Interviewer: The target is an FMN-binding protein from Anaeromyxobacter.

Target sequence: MARALLMGLATAAALAAGGAAAGEAGPAPAKDEAVVRSAFPGTERVEVRDVLLTDPMVERIERLARARVKERLVTFYTARRGGQVLGYAVIHSHVVRTKRETLLLAFEPDGRIRKVTVLAFLEPQEYRPPERWLRQLEGKGPADRLAVGDDLAPITGATLSARGIAEESRWLLQALRETAGARP

Starting minibinder: MTEQEKLYVLAERSLIKILEELAELLAEVKESDGVRRASAELQYDLEKRRYERVSASFREYLANQ

Structure prediction before any mutation:
């Protein structure tokens, strides 16, 4: 084994006995903390953890989510009040059509979606999902379809944006379950 | 490959991908105005902080070998 390998991530492997590699949780940067606090009233601190998804985890996530995992590095935030977990969050960027958007996905301690917020959107504004559409995601869990034309209404003229958010939400829900141990 | 070698490759690929994204976002910041520029700046800042955390973990590991 070459000594140049990332054993810093191996320290986190003991935390992810299922094969995932994660860095140690630490305090979130102030700007990240402010974003996460907006979704979790009563937050006393926000921790950040970077996780590398292994091949077996990706296989399970893709099967359950019916969506491709395009990135192996996922950053999870944990909002805490004392010893209580108030919830989890992901600040996630993905390509809509040809340009990226950045989402804040906030999750309840049991892994259900609390709220999805568009933090940044580089496509023309006509493709931006309205807040009313995003509210359909609230309360959805890993067993829900989270599918446009099923439990999520389409957006006239912006179906790619709606489908993109649905797909990203599906696999990030499953990634949270794989790495945080969130169970009903 | 060993599990540790697989993790090393994944981390290295992820860091390279972040650097590519940072270059694209920096170009967008320099070439845009208003809301578009502000959005690109936010994404750049988030990705830069992620790169810094992950690369610091990598350097710490190498220093302890």
């Amino acid at each position: 084994m070459a000594r140049a390998l990332l054993m810093g991530l191996a320290t986190a492997a003991a935390l992810a006995a299922g094969g995932a590699a994660a860095g140690e949780a630490g305090p979130a940067p102030a700007k990240d903390e402010a974003v996460v606090r907006s979704a979790f009233p009563g937050t006393e601190r926000v921790e950040v953890r970077d996780v590398l998804l292994t091949d077996p985890m990706v296989e399970r996530i893709e099967r359950l989510a019916r969506a491709r995992v395009k990135e192996r590095l996922v950053t999870f935030y944990t909002a805490r009040r004392g010893g209580q977990v108030l919830g989890y969050a992901v600040i996630h960027s993905h390509v809509v059509r040809t340009k990226r958007e950045t989402l804040l996905l906030a999750f309840e301690p049991d892994g259900r979606i609390r709220k999805v917020t568009v933090l940044a959107f580089l496509e023309p504004q006509e493709y931006r999902p309205p807040e009313r559409w995003l509210r359909q995601l609230e309360g959805k869990g890993p067993a829900d379809r989270l599918a446009v034309g099923d439990d999520l209404a389409p957006i006239t003229g912006a179906t790619l944006s709606a489908r993109g958010i649905a797909e990203e939400s599906r696999w990030l829900l499953q990634a949270l379950r794989e790495t945080a141990g969130a169970r009903p | 490959m060993t599990e540790q070698e697989k993790l090393y490759v994944l981390a290295e690929r992820s860091l390279i991908k972040i650097l590519e994204e940072l270059a694209e976002l920096l170009a967008e910041v320099k070439e845009s105005d208003g809301v578009r520029r502000a959005s690109a700046e936010l994404q750049y800042d988030l990705e830069k902080r992620r790169y810094e955390r992950v690369s610091a973990s990598f350097r710490e590991y190498l220093a302890n070998q």

All structures and binding outcomes here are computed, not measured.

The first variant combines S39->P and R53->V in the binder's second helix. What happens?

Designer: It is predicted to bind far worse. Binder R53 forms salt bridges with target D32 and D50 and rests against V48, whereas valine only grazes D50. Proline keeps serine's contact with target A120 but may strain the helix. Either substitution could contribute, and the starting design remains the incumbent, the best so far.

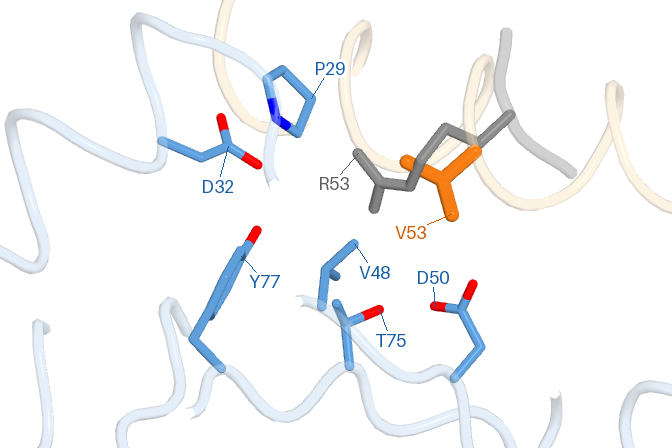
R53->V near target D32, V48 and D50, with the old side chain gray, the new one orange and target residues blue. Throughout, dashed lines are the polar contacts of just the one model drawn; only those that persist from model to model count as bonds in the text.

Interviewer: What about S14->L, in the first helix?

Designer: Predicted binding is weaker. Serine sits against target L73, while leucine meets L52 instead, and binder L7 loses target A21. The larger side chain may fit this spot poorly.

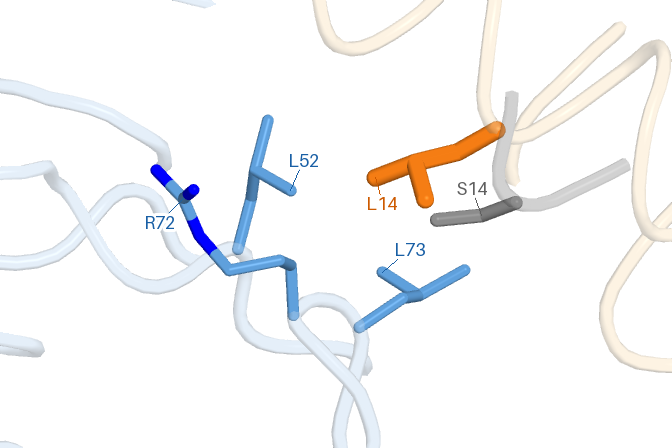
S14->L beside target L52, R72 and L73.

Interviewer: And Y61->F, late in the second helix?

Designer: The modelled interaction is essentially unchanged, so tyrosine stays. Both rings lie against target A4, L5, M7 and G8, and phenylalanine adds L6. The hydroxyl appears dispensable.

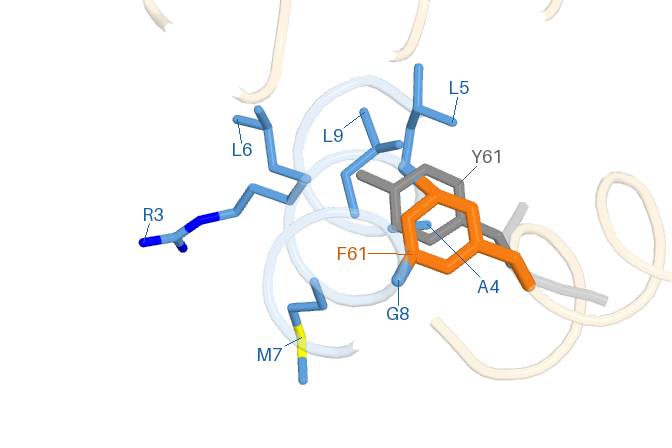
Y61->F with the target stretch from R3 to L9.

Interviewer: How do S39->R and L46->K fare together in that helix?

Designer: The calculation strongly disfavors them. In the incumbent, S39 touches target A120 and L46 touches target I91. The variant cannot be placed reliably, so its contacts are unknown. Long, positive side chains may suit those nonpolar neighbors badly, but their effects cannot be separated.

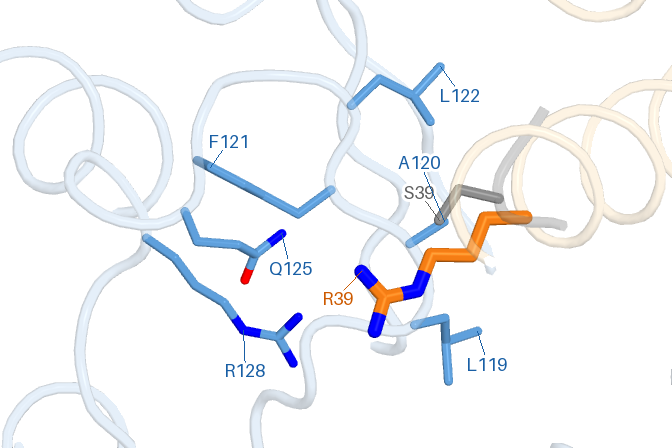
S39->R near target A120, F121 and R128.

Interviewer: What about L10->A with S57->A, one in each helix?

Designer: The modelled interaction gets weaker, and the binder shifts. Its L10 nestles against target L52 and R72, whereas alanine scarcely reaches R72. Position 57 has no consistent target contact either way, so lost leucine packing is the likelier cause, though it is not isolated.

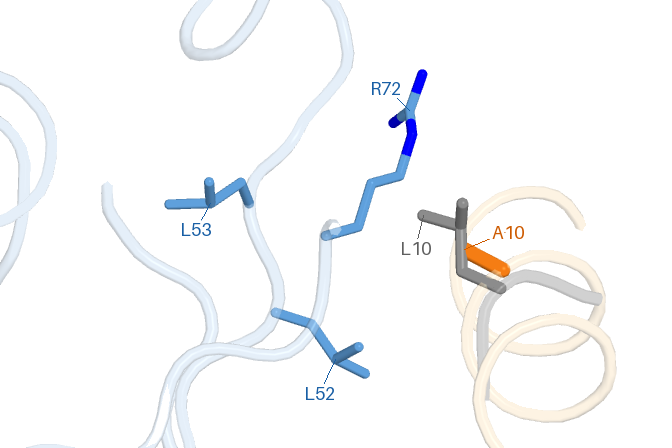
L10->A beside target L52, L53 and R72.

Interviewer: What does E21->N do in the first helix?

Designer: Predicted binding stays about level, and the incumbent stands. Asparagine removes a negative charge near target E71 but finds no lasting partner. The binder shifts and its R50 gains a hydrogen bond to target T75, without a clear net benefit.

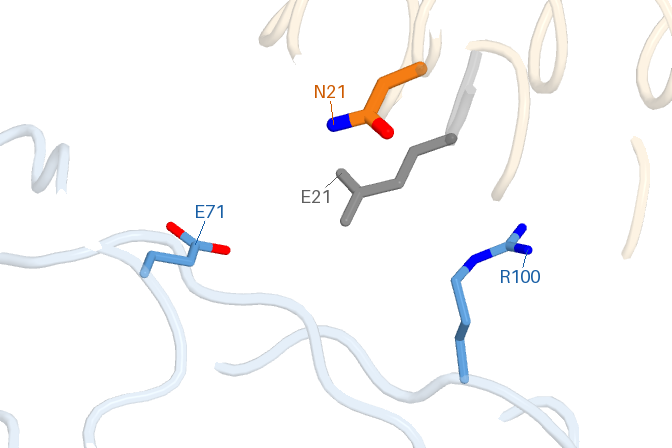
E21->N with target E71 and R100.

Interviewer: And Y8->F, earlier in that helix?

Designer: The calculation has no real preference, so Y8 remains. Tyrosine contacts target A4, L5 and L6, while phenylalanine contacts L5, M7, G8 and L9. This looks like an even trade of nonpolar contacts.

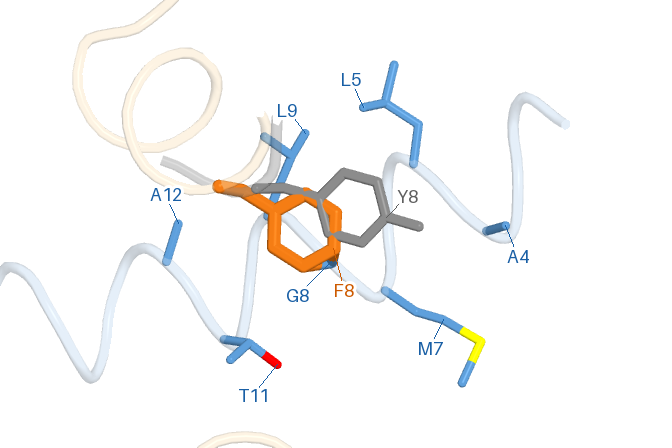
Y8->F among target L5, M7, G8 and L9.

Interviewer: Suppose A11->E in the first helix accompanies Q43->Y in the second.

Designer: That variant is predicted to bind much worse. Binder A11 lightly brushes target L9 and L52; glutamate meets L73 but brings a like charge near E71. Tyrosine trades glutamine's hydrogen bond to target T102 for one to R100 and loses contact with A120 and L122. The binder shifts, separating its L10 from target R72 and its S14 from target L73. Both repulsion and bulk could be responsible.

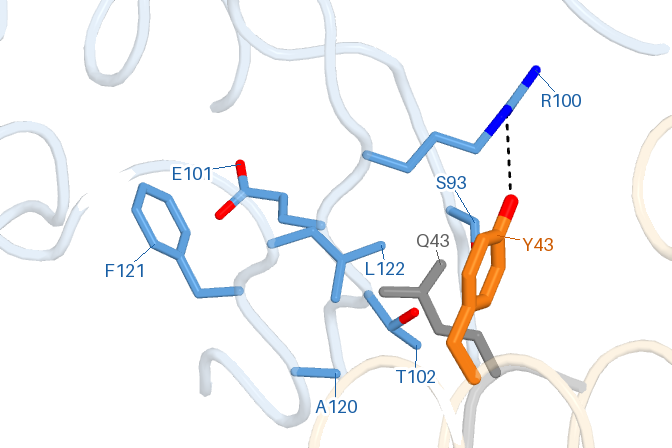
Q43->Y near target S93, R100 and T102.

Interviewer: What comes of R53->I alone?

Designer: Predicted binding is far weaker, and no dependable bound arrangement emerges. Isoleucine cannot reproduce arginine's salt bridges to target D32 and D50, which suggests that this acidic patch needs a long, positive partner.

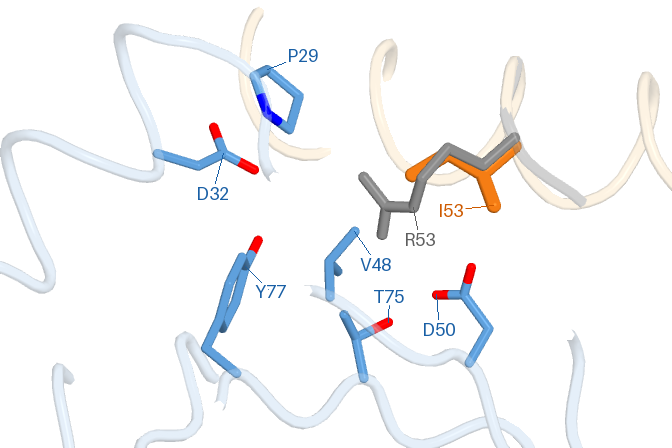
R53->I laid onto the incumbent's pose, near target D32, V48 and D50.

Interviewer: And R49->V, one helical turn away?

Designer: It is predicted to bind about equally well and is not carried forward. Valine gives up the salt bridge to target D32 but still touches P29, while binder D45 and L46 gain packing against target K31. Those contacts may compensate, or this bridge may matter little.

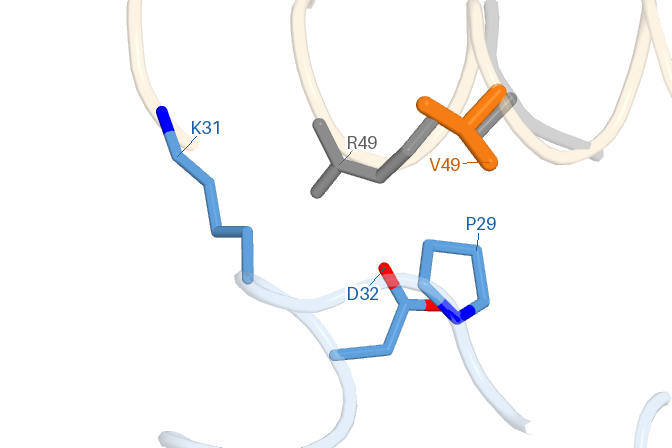
R49->V beside target P29, K31 and D32.

Interviewer: How does S39->D fare?

Designer: The modelled interaction gets stronger, making this the new incumbent. Aspartate keeps the contact with target A120 and adds a hydrogen bond to the backbone of F121. A carboxylate is a good acceptor for a backbone NH, which plausibly explains the gain. Elsewhere, binder E21 gains a salt bridge to target R100, and binder R50 a hydrogen bond to target T75.

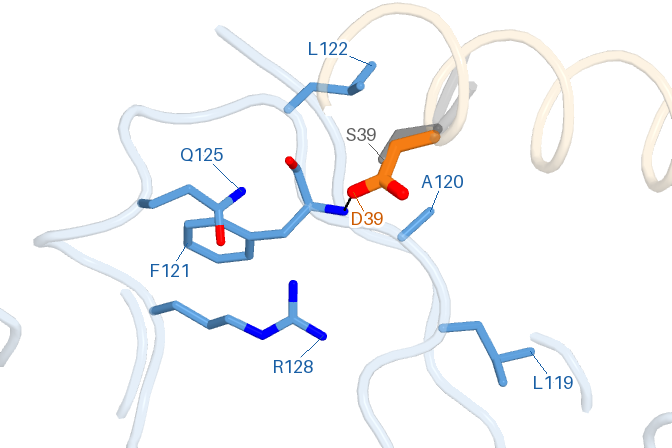
S39->D near target A120, F121 and L122.

Interviewer: With D39 in place, what do Q43->E and R53->W do?

Designer: The pair is heavily disfavored by the calculation, and the binder sits differently. Glutamate hydrogen-bonds to target S93 and T102 but loses glutamine's packing. Tryptophan spreads over a surface including target M7, A21, L52 and L73, giving up arginine's bridges to D32 and D50 and its hydrogen bond to T75. Broad contact apparently cannot make up for these losses.

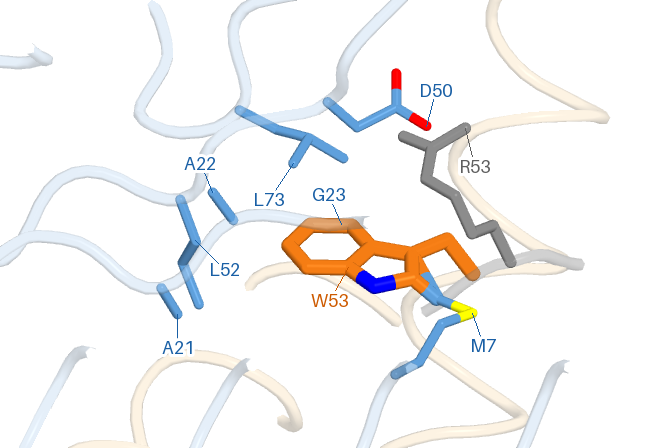
R53->W with the old binder laid onto the new pose, near target M7, A21, D50 and L73.

Interviewer: And Q43->E by itself?

Designer: It is predicted to bind worse, though less severely, implying that tryptophan adds to the preceding loss. Glutamate hydrogen-bonds to target S93 and T102 and forms a salt bridge with R100, but leaves A120 and L122. Binder E24 loses its own bridge to target R100, and binder R50 its bond to target T75. The new charge may merely displace an existing partner while sacrificing packing.

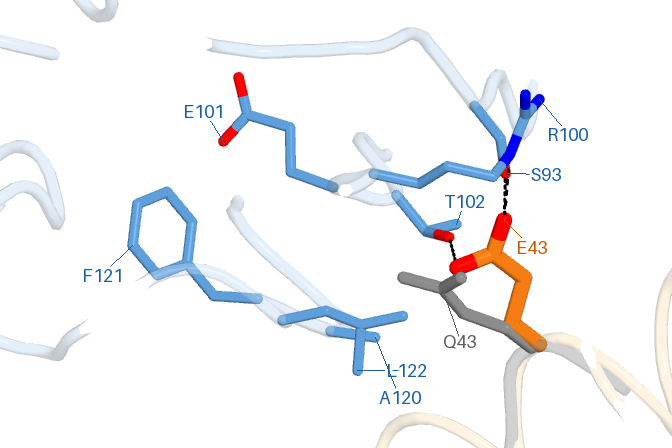
Q43->E among target S93, R100, T102 and A120.

Interviewer: What about F58->H, in the second helix?

Designer: Predicted binding hardly moves, so F58 stays. Phenylalanine leans on target M7, while histidine only skims L9. Hydrogen bonds are both gained and lost elsewhere, and the phenylalanine contact seems nonessential.

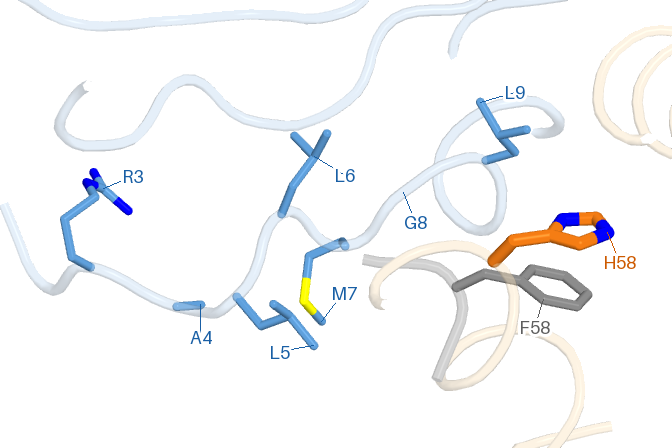
F58->H with target M7, G8 and L9.

Interviewer: How do Q43->M and L46->H fare together?

Designer: This variant is predicted to bind better and becomes the incumbent, retaining D39. Methionine gives up the hydrogen bond to target T102, keeps A120 and L122, and adds packing against R100 and E101. Histidine touches target I91, as leucine does. Binder E21 also escapes the like charge of target E71 and hydrogen-bonds to S93, although binder L42 loses target L119 and binder R53 loses its bond to target T75. A flexible, nonpolar side chain may suit position 43, but neither substitution can be credited alone.

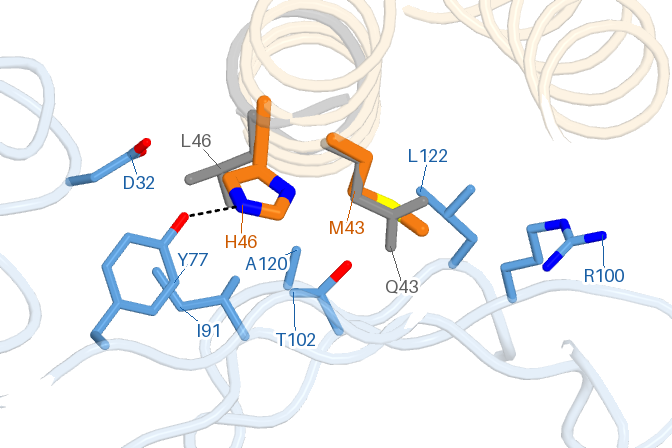
Q43->M and L46->H near target I91, R100, A120 and L122.

Interviewer: And T2->S, in the binder's opening loop?

Designer: The modelled interaction is about as strong as before, so T2 stays. Neither residue holds a contact with the target. The binder shifts, which the contacts do not explain.

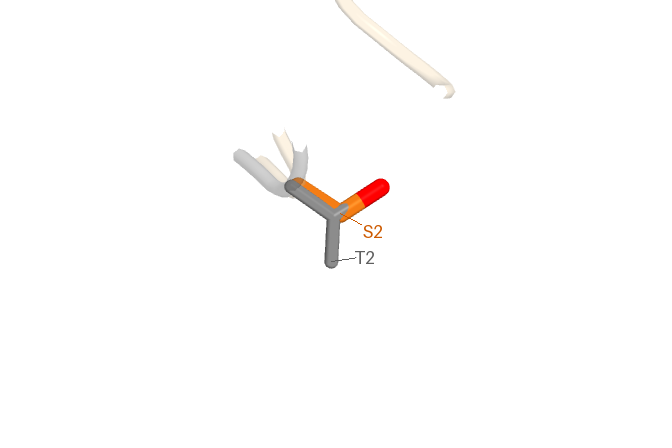
T2->S, with no target residue close enough to be drawn.

Interviewer: Which design comes out best overall?

Designer: The one carrying S39->D, Q43->M and L46->H. It is predicted to bind far better than the start, with a confidently modelled interface.

Final sequence: MTEQEKLYVLAERSLIKILEELAELLAEVKESDGVRRADAELMYDHEKRRYERVSASFREYLANQ

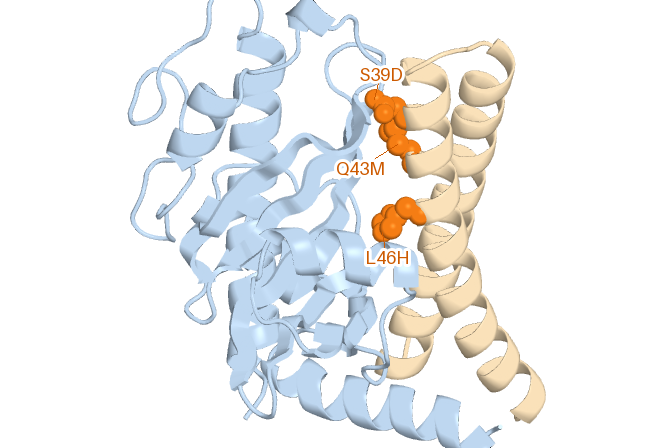
The final complex, with the target pale blue, the binder pale orange and the side chains changed by S39->D, Q43->M and L46->H as orange spheres.

Interviewer: What does this target want from a binder?

Designer: The predictions favor arginine at binder position 53, facing the target's acidic patch and bridging to D50 in the final design. They favor aspartate at 39, within reach of the backbone of target F121. Methionine at 43 and histidine at 46 are favored as a pair, covering target R100, A120, L122 and I91. On the first helix, they appear to prefer leucine at 10 against target L52 and R72, and a small residue at 14 against target L73. Binder E21, E24 and E28 complement target R100 and K99, although replacing E21 in the starting design changes little, as do the substitutions tried at 2, 8, 49, 58 and 61.

The calculations argue against hydrophobic replacements at 53, leucine at 14 and glutamate at 43. Proline or arginine at 39, lysine at 46, tyrosine at 43, glutamate at 11 and alanine at 10 are also suspect, but each is disfavored only as part of a pair.